A protein surface of exposed strands and loops poses a hard recognition problem when acidic and basic side chains lie intermingled with only a few hydrophobic ones. A binder must compensate for the water it strips from charged groups, and a charge that suits one neighbor may repel the next. Such a site on a YabP/YqfC family sporulation protein from Bacillota was the target for an antibody Fv. All structures and binding changes here were computed from modelled interfaces, and none was measured.

Target: MQNEIRQSILTLENQSRLALTGVERVDSFSDREIRLTVGGKKARIEGSKLKVLSFSEGSGNFTASGNVDSIRFSQTVKGASHLFK

Starting antibody: VH: EVQLQESGPSLVKPSQTLSLTCSVTGDSVDDNDYSWIRKFPGNKLEYMGYIYLFDRARYHPSLKSRISITRDTSKNQHYLQLSSVTTEDTATYYCANNGLAYWGEGTLVTVSA VL: DIVLTQSPATLSVTPGDSVSLSCRASQSIDDDLHWYQQKSHESPRLLIKYADTRLSGIPSRFSGSGSGTDFTLSINSVETEDFGMYFCQQSFDVISTFGGGTKLEIK

Predicted complex (target, then binder):
Amino acid sequence: MQNEIRQSILTLENQSRLALTGVERVDSFSDREIRLTVGGKKARIEGSKLKVLSFSEGSGNFTASGNVDSIRFSQTVKGASHLFK
Amino acid sequence: EVQLQESGPSLVKPSQTLSLTCSVTGDSVDDNDYSWIRKFPGNKLEYMGYIYLFDRARYHPSLKSRISITRDTSKNQHYLQLSSVTTEDTATYYCANNGLAYWGEGTLVTVSA
Amino acid sequence: DIVLTQSPATLSVTPGDSVSLSCRASQSIDDDLHWYQQKSHESPRLLIKYADTRLSGIPSRFSGSGSGTDFTLSINSVETEDFGMYFCQQSFDVISTFGGGTKLEIK
Repeated sequence: MQNEIRQSILTLENQSRLALTGVERVDSFSDREIRLTVGGKKARIEGSKLKVLSFSEGSGNFTASGNVDSIRFSQTVKGASHLFK
Repeated sequence: EVQLQESGPSLVKPSQTLSLTCSVTGDSVDDNDYSWIRKFPGNKLEYMGYIYLFDRARYHPSLKSRISITRDTSKNQHYLQLSSVTTEDTATYYCANNGLAYWGEGTLVTVSA
Repeated sequence: DIVLTQSPATLSVTPGDSVSLSCRASQSIDDDLHWYQQKSHESPRLLIKYADTRLSGIPSRFSGSGSGTDFTLSINSVETEDFGMYFCQQSFDVISTFGGGTKLEIK
């Protein structure tokens, strides 16, 4: 039984400071790209000089800095049921 | 600009632990995640796992019981340990950065009695 | 695991030919598909990320297309330096998988 409350709020200041709530997992990071799981969807942040400033697994609060070029959320259909575990 | 180099033994006996080091220059190992990939004879590539934020790592499920990926930020290095090796672990081992854009030269490890 | 099936296993061509290499995923992976070249005695080289985005320094004769399950790497007018192995890789899962490769060889 999986019960999740999925709320996320994105704040982007001057395309250089990002805060995102509801982050479940940091999947990968680099100075050019950060990948996250947010509310069961994938998020992809692209840019330059990216740094993860903080991440709290308990609260789901995530912050990063750097030059942000784009922020994309996947439209992954979760109906791909019964993939292997 | 970013350079990665694998080092470690080229020959390991069955049942031993394979230990490899990846030395990184031109980047800080705590600013990116880093991966280990191996290429088997016959040109098959396997993504073994990676280390990311807070020294956590994720591993290929088939390796989870015997793999460990760690890092030492003071030396700008990250490490692969693979325990209980068999001849099936004979492969060229690569380290790479996030996105697999920069790869080390690779090091051939032969597991032979 | 997400299985990537590359075809054909081998392509024998003459320099100047144009070719297409196929990668098929066992499930939809959106655009999370990347293409690599590996020549003899070299490390893999990333050519195309996210299905169609060519990395800086990669010749324009390389292009990628596709989304979902079917992906193609195209090489327009193959040059002698292009012979070698080509791999696709998915990053849809946090633990990636690679295709079995296509060998591009001189006819």

Residues are numbered sequentially along each chain. Mutations came in groups, so their individual effects could only be inferred.

## Trial 1

Heavy-chain D31N/G99L with light-chain F92W was predicted to improve binding. Heavy-chain L99, in CDR-H3, packed against target E33, where glycine had made no steady contact. Light-chain W92 kept the packing and backbone hydrogen bond to target K42 but lost T76. Heavy-chain N31 gave up a salt bridge to target K51, while light-chain D30 gained one to R72. The added packing may have tipped the balance, and this variant became the running best.

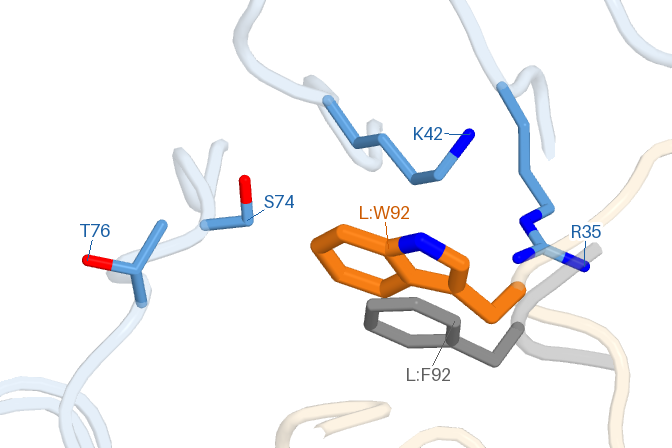
Light-chain F92W near target R35, K42, S74 and T76, with the old side chain gray, the new one orange and target residues blue. Dashes in these pictures mark polar contacts in a single prediction; a bond that most other predictions lack is treated as absent in the text.

## Trial 2

For the variant with heavy-chain F54Y/A101E and light-chain V94L, the predicted strength of binding grew. Two idle heavy-chain positions found partners: Y54, with its added hydroxyl, hydrogen-bonded to the backbone of target F55, and E101 formed a salt bridge with target R32. The longer light-chain L94 reached target R25 as well as D27. All three were carried forward.

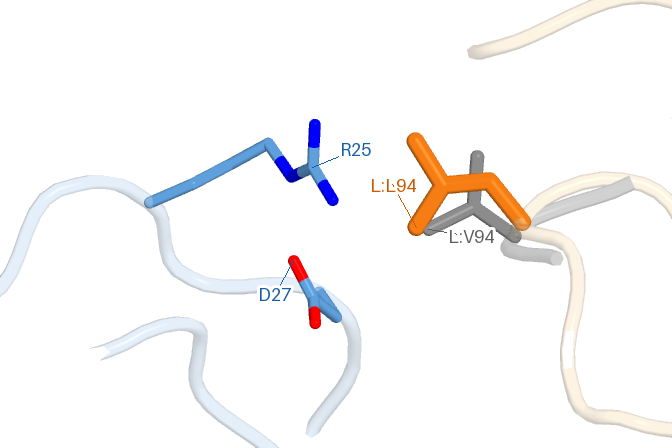
Light-chain V94L beside target R25 and D27.

## Trial 3

With heavy-chain D33S/Y34W/Y52G/R58Y in place, modelled binding was stronger than for the running best. Heavy-chain S33 preserved the hydrogen bonds to the backbone of target F29 while removing a charge beside that hydrophobic residue. Heavy-chain Y58 sacrificed hydrogen bonds to the target backbone but ended the repulsion between arginine and target R25. Heavy-chain G52 gave up most packing on target F29, and W34 made no steady contact. Relief of unfavorable charge may have outweighed the losses, and all four were kept.

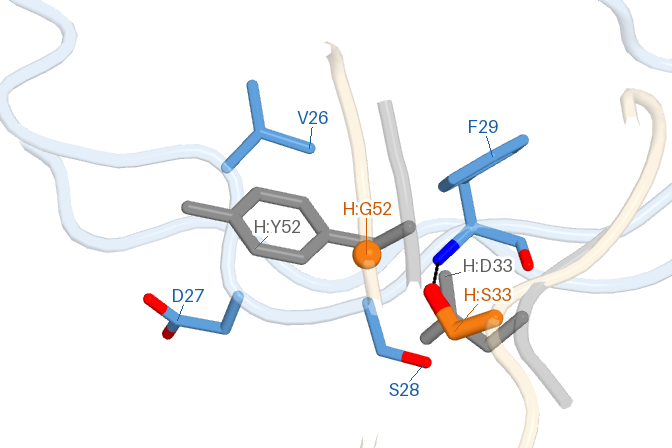
Heavy-chain D33S and Y52G along target V26, D27, S28 and F29.

## Trial 4

With heavy-chain S33D/Y58H and light-chain Y50S, the modelled complex seemed far more loosely bound. Light-chain Y50 had hydrogen-bonded to target E33 and packed against E33 and R44, whereas serine only grazed R44, a likely source of the loss. Heavy-chain D33 kept its backbone bonds but returned a charge beside target F29, and H58 had no steady partner. The running best stood.

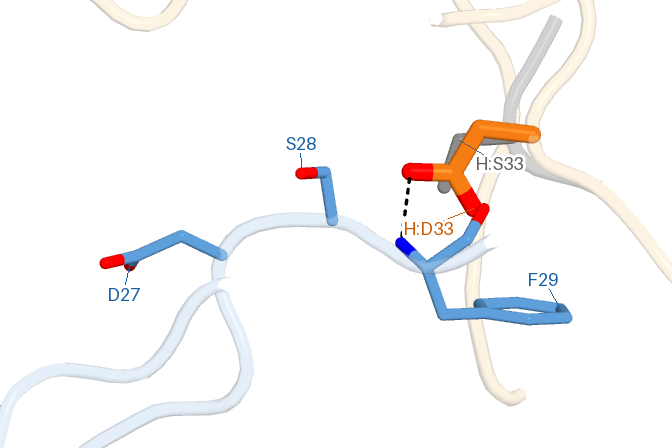
Heavy-chain S33D beside target D27, S28 and F29.

## Trial 5

Relative to the running best, heavy-chain S33I/Y54S/E101R made the antibody a far poorer predicted binder. The variant could not be placed reliably, so its contacts were unknown. Serine plausibly fell short of the target F55 backbone, and arginine put a positive charge where glutamate had paired with target R32. The set was dropped.

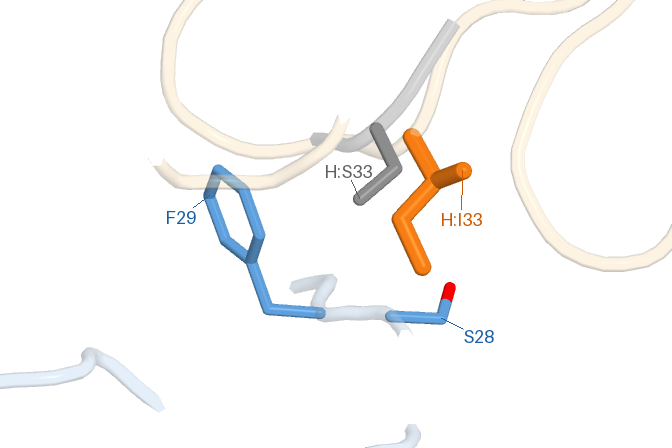
Heavy-chain S33I, overlaid on the earlier design's pose, near target S28 and F29.

## Trial 6

Heavy-chain Y102W with light-chain D30A/D93M made little difference to predicted binding. The larger heavy-chain W102 packed on target R32, which tyrosine had only brushed. Light-chain A30 lost the salt bridge to target R72, and M93 scarcely reached K42. These changes either cancelled or mattered little, and none was kept.

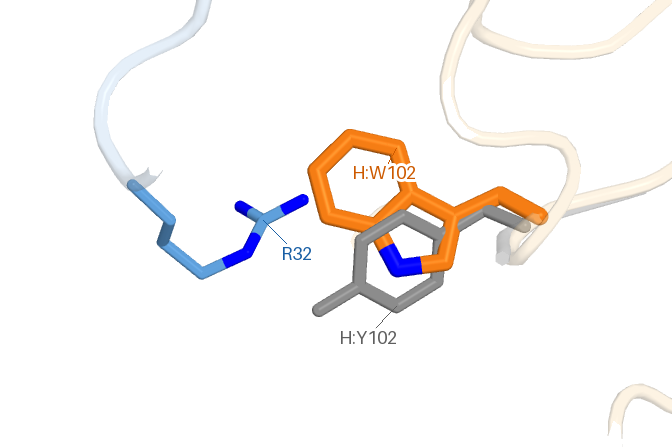
Heavy-chain Y102W beside target R32.

## Trial 7

For the variant with heavy-chain L53G/Y102K and light-chain D31I, the predicted strength of binding shrank sharply. Heavy-chain L53 had nestled against target V26, F29, V52 and F55, the site's main hydrophobic patch, which glycine left almost untouched. Light-chain I31 replaced salt bridges to target R44 and R72 with packing on R72 alone, and heavy-chain K102 found no partner. Both the lost burial and the lost charge pairs likely contributed, and the variant was discarded.

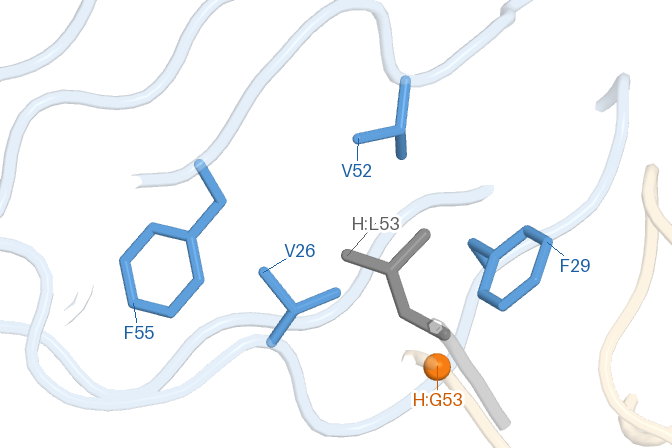
Heavy-chain L53G facing target V26, F29, V52 and F55.

## Trial 8

With heavy-chain N32T and light-chain D30S/L94I in place, modelled binding was weaker than for the running best. Heavy-chain T32 still packed on target S30 and added a hydrogen bond to the F29 backbone, while light-chain I94 kept leucine's partners. Light-chain S30 lost the salt bridge to target R72, but so had alanine in trial 6 without a net penalty. The contacts did not explain the decline, and nothing was retained.

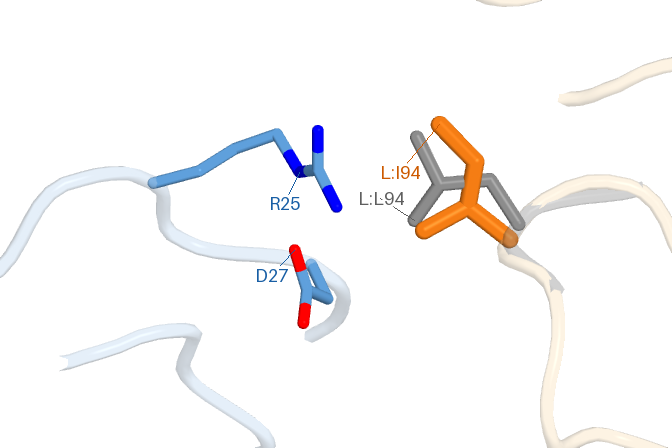
Light-chain L94I beside target R25 and D27.

## Trial 9

With heavy-chain A57T/N98S, the modelled complex seemed more tightly bound. Heavy-chain T57, like alanine, made no steady contact, and S98 surrendered a hydrogen bond to target S28. Yet heavy-chain L99 now packed on target S28 and F29, and heavy-chain S33 on S28, suggesting that the smaller serine let its neighbors settle closer. Salt bridges to target R32, R44 and R72 were lost, but the variant became the running best.

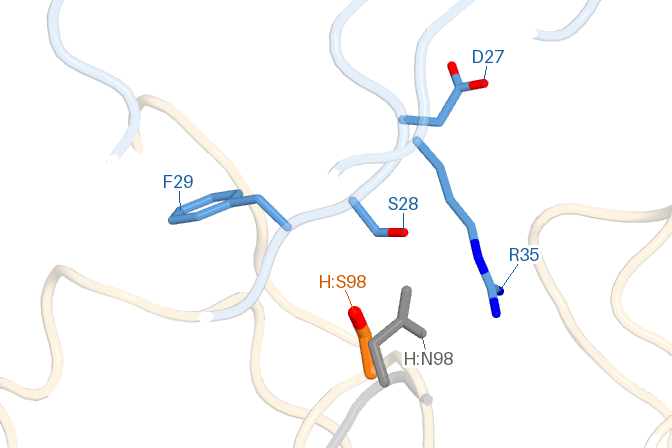
Heavy-chain N98S near target D27, S28, F29 and R35.

## Trial 10

Relative to the running best, heavy-chain N32I/Y102K made the antibody a far poorer predicted binder. Heavy-chain Y102 had by now come to pack on and hydrogen-bond with target D31, and lysine did neither, despite its complementary charge. Heavy-chain I32 still packed on target S30, though a hydrocarbon may suit that polar loop poorly. Neither was kept.

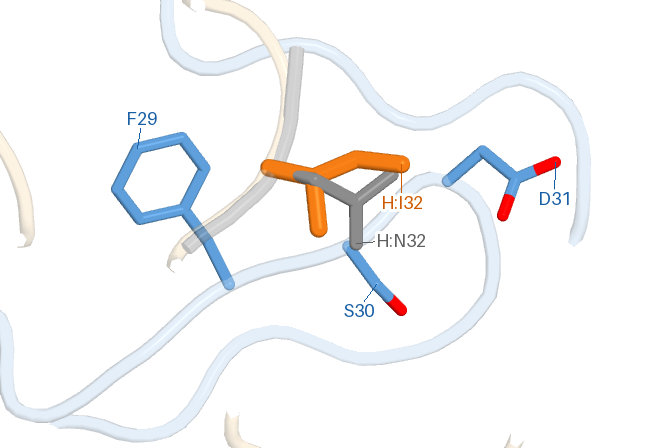
Heavy-chain N32I beside target F29, S30 and D31.

## Trial 11

Heavy-chain L99W with light-chain D32P was predicted to impair binding. Heavy-chain L99 had fitted among target S28, F29, E33 and R35, whereas tryptophan, apparently too bulky, lay against R32 instead. Light-chain P32 forfeited a salt bridge to target K42. Heavy-chain E101 regained its pairing with target R32, but the running best held.

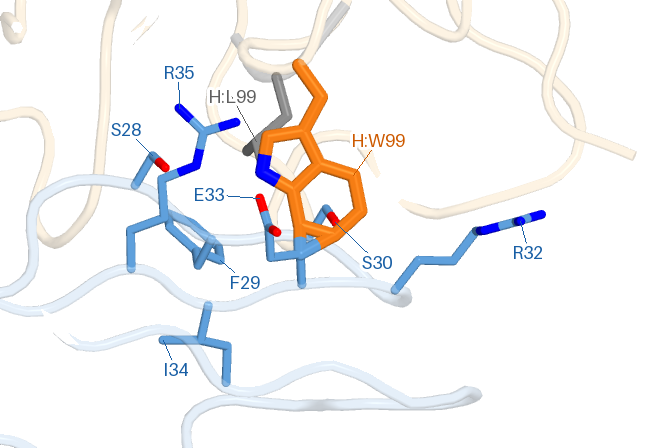
Heavy-chain L99W near the target segment from S28 to R35.

## Trial 12

For the variant with heavy-chain Y50D and light-chain Y50L, the predicted strength of binding fell steeply. Heavy-chain D50 lost the hydrogen bond to the backbone of target D27 and brought a like charge to that region. Light-chain L50 still packed on target R44 but could not hydrogen-bond to E33 or R35. Heavy-chain L99 also lost much of its packing. Both tyrosines were retained.

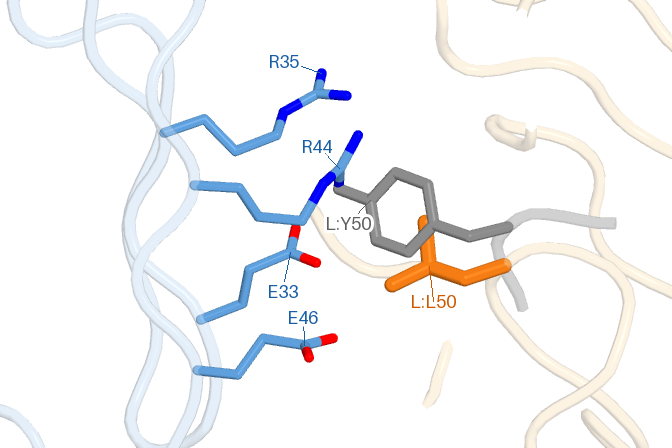
Light-chain Y50L facing target E33, R35, R44 and E46.

## Trial 13

With heavy-chain D30F/L53R and light-chain D30F in place, predicted binding was much weaker than for the running best. No dependable pose emerged. Arginine would have pushed a charge into the hydrophobic patch around target F29, a plausible cause. Light-chain F30 also could not supply the aspartate's hydrogen bond to target T76, while heavy-chain D30 had hardly touched the target. All three were dropped.

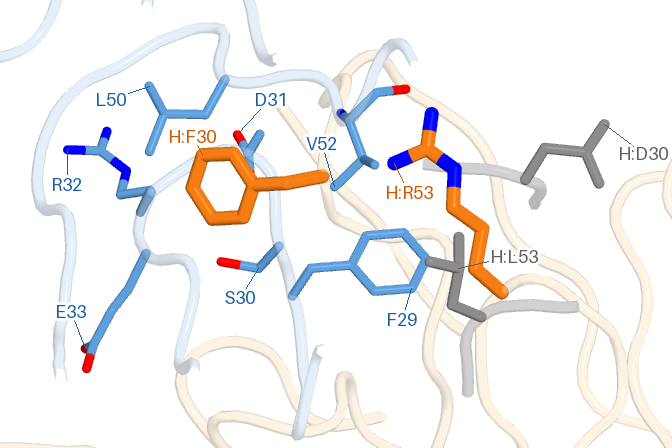
Heavy-chain L53R and D30F, overlaid on the earlier design's pose, near target F29 to E33, L50 and V52.

## Trial 14

With heavy-chain S33I and light-chain Y50H, the modelled complex seemed more loosely bound. Heavy-chain I33 kept the backbone-to-backbone bond with target F29 but lost the second hydrogen bond that serine had made. Light-chain H50 hydrogen-bonded to target E33 and R44 but no longer to R35, apparently only a partial substitute for tyrosine. Heavy-chain L99 again lost packing, and the running best was unchanged.

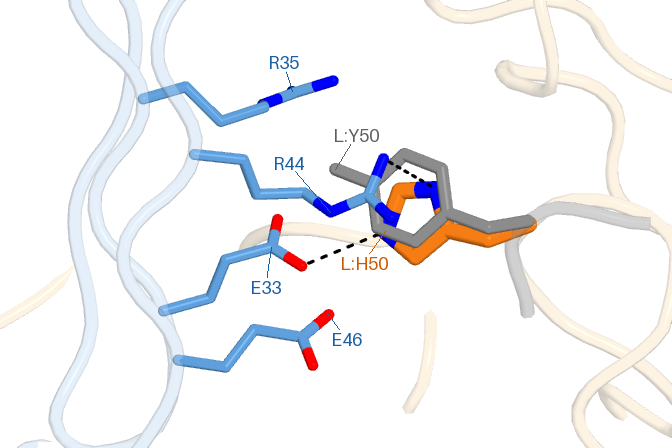
Light-chain Y50H facing target E33, R35, R44 and E46.

## Trial 15

Relative to the running best, heavy-chain Y50L/N97R made the antibody a poorer predicted binder. Heavy-chain R97 packed on target S30 and formed a salt bridge with D31, where asparagine had made only glancing contact. However, heavy-chain L50 lost the bond to the target D27 backbone, and heavy-chain L99 withdrew from target S28 and F29. The new charge pair apparently failed to compensate, and both mutations were dropped.

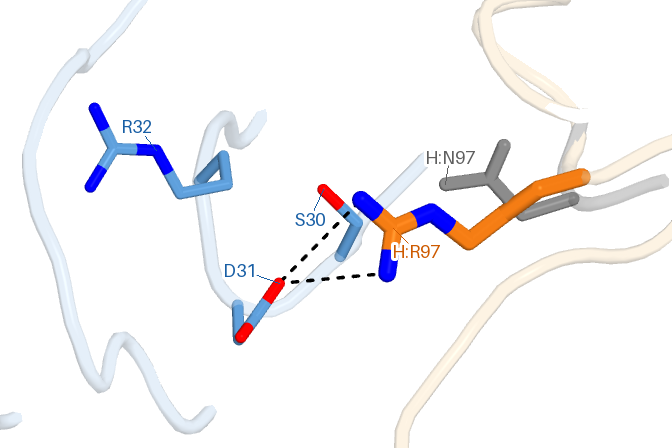
Heavy-chain N97R beside target S30, D31 and R32.

## Trial 16

Heavy-chain G52W with light-chain Y50Q was predicted to impair binding severely. Heavy-chain W52 reached target V26, but heavy-chain S33 lost its packing on S28, perhaps through crowding. Light-chain Q50, although polar, kept only the packing on target R44 and lost the hydrogen bonds to E33 and R35. Neither was kept.

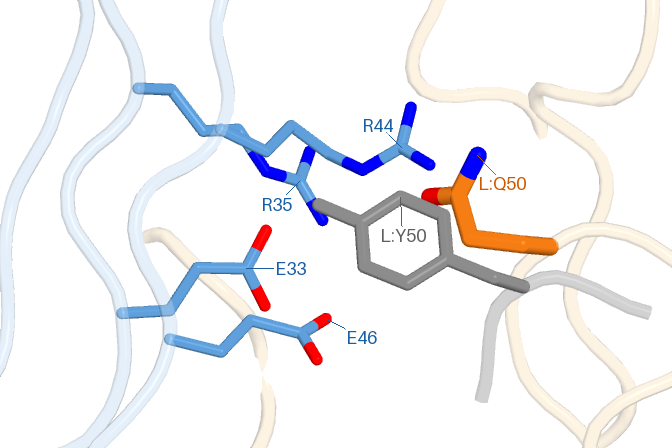
Light-chain Y50Q facing target E33, R35, R44 and E46.

## The resulting design

The best design came from trial 9, with heavy-chain D31N/D33S/Y34W/Y52G/F54Y/A57T/R58Y/N98S/G99L/A101E and light-chain F92W/V94L. It was predicted to bind far better than the starting antibody, through a confidently modelled interface.

Final antibody: VH: EVQLQESGPSLVKPSQTLSLTCSVTGDSVDNNSWSWIRKFPGNKLEYMGYIGLYDRTYYHPSLKSRISITRDTSKNQHYLQLSSVTTEDTATYYCANSLLEYWGEGTLVTVSA VL: DIVLTQSPATLSVTPGDSVSLSCRASQSIDDDLHWYQQKSHESPRLLIKYADTRLSGIPSRFSGSGSGTDFTLSINSVETEDFGMYFCQQSWDLISTFGGGTKLEIK

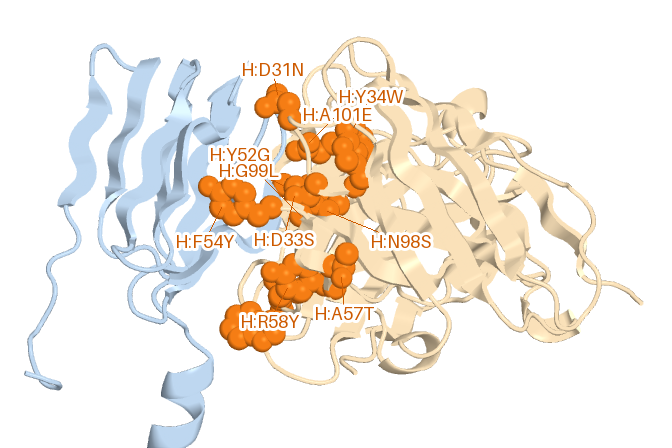
The final complex, with the target pale blue, the antibody pale orange and side chains that differ from the start as orange spheres.

The predictions favored moderately sized hydrophobic side chains around target F29: heavy-chain L53 on the patch it shares with V26, V52 and F55, and heavy-chain L99 between F29 and R35. Small, neutral heavy-chain residues at 33, 52 and 98 accompanied this fit, with S33 bonding to the target backbone. Tyrosines suited the polar surface, with heavy-chain Y50 and Y54 reaching the backbone at target D27 and F55, heavy-chain Y102 engaging target D31, and light-chain Y50 bridging target E33 and R35. Every variant that replaced light-chain Y50 fared worse, although none changed it alone.

The favored design also matched local charges, setting light-chain D31 and D32 against target R44 and K42, light-chain K49 against target E33 and E46, and heavy-chain R56 against target E57. The predictions argued against glycine or a charge at heavy-chain 53, tryptophan at heavy-chain 52 or 99, lysine at heavy-chain 102, and trading close packing or backbone hydrogen bonds for an extra salt bridge.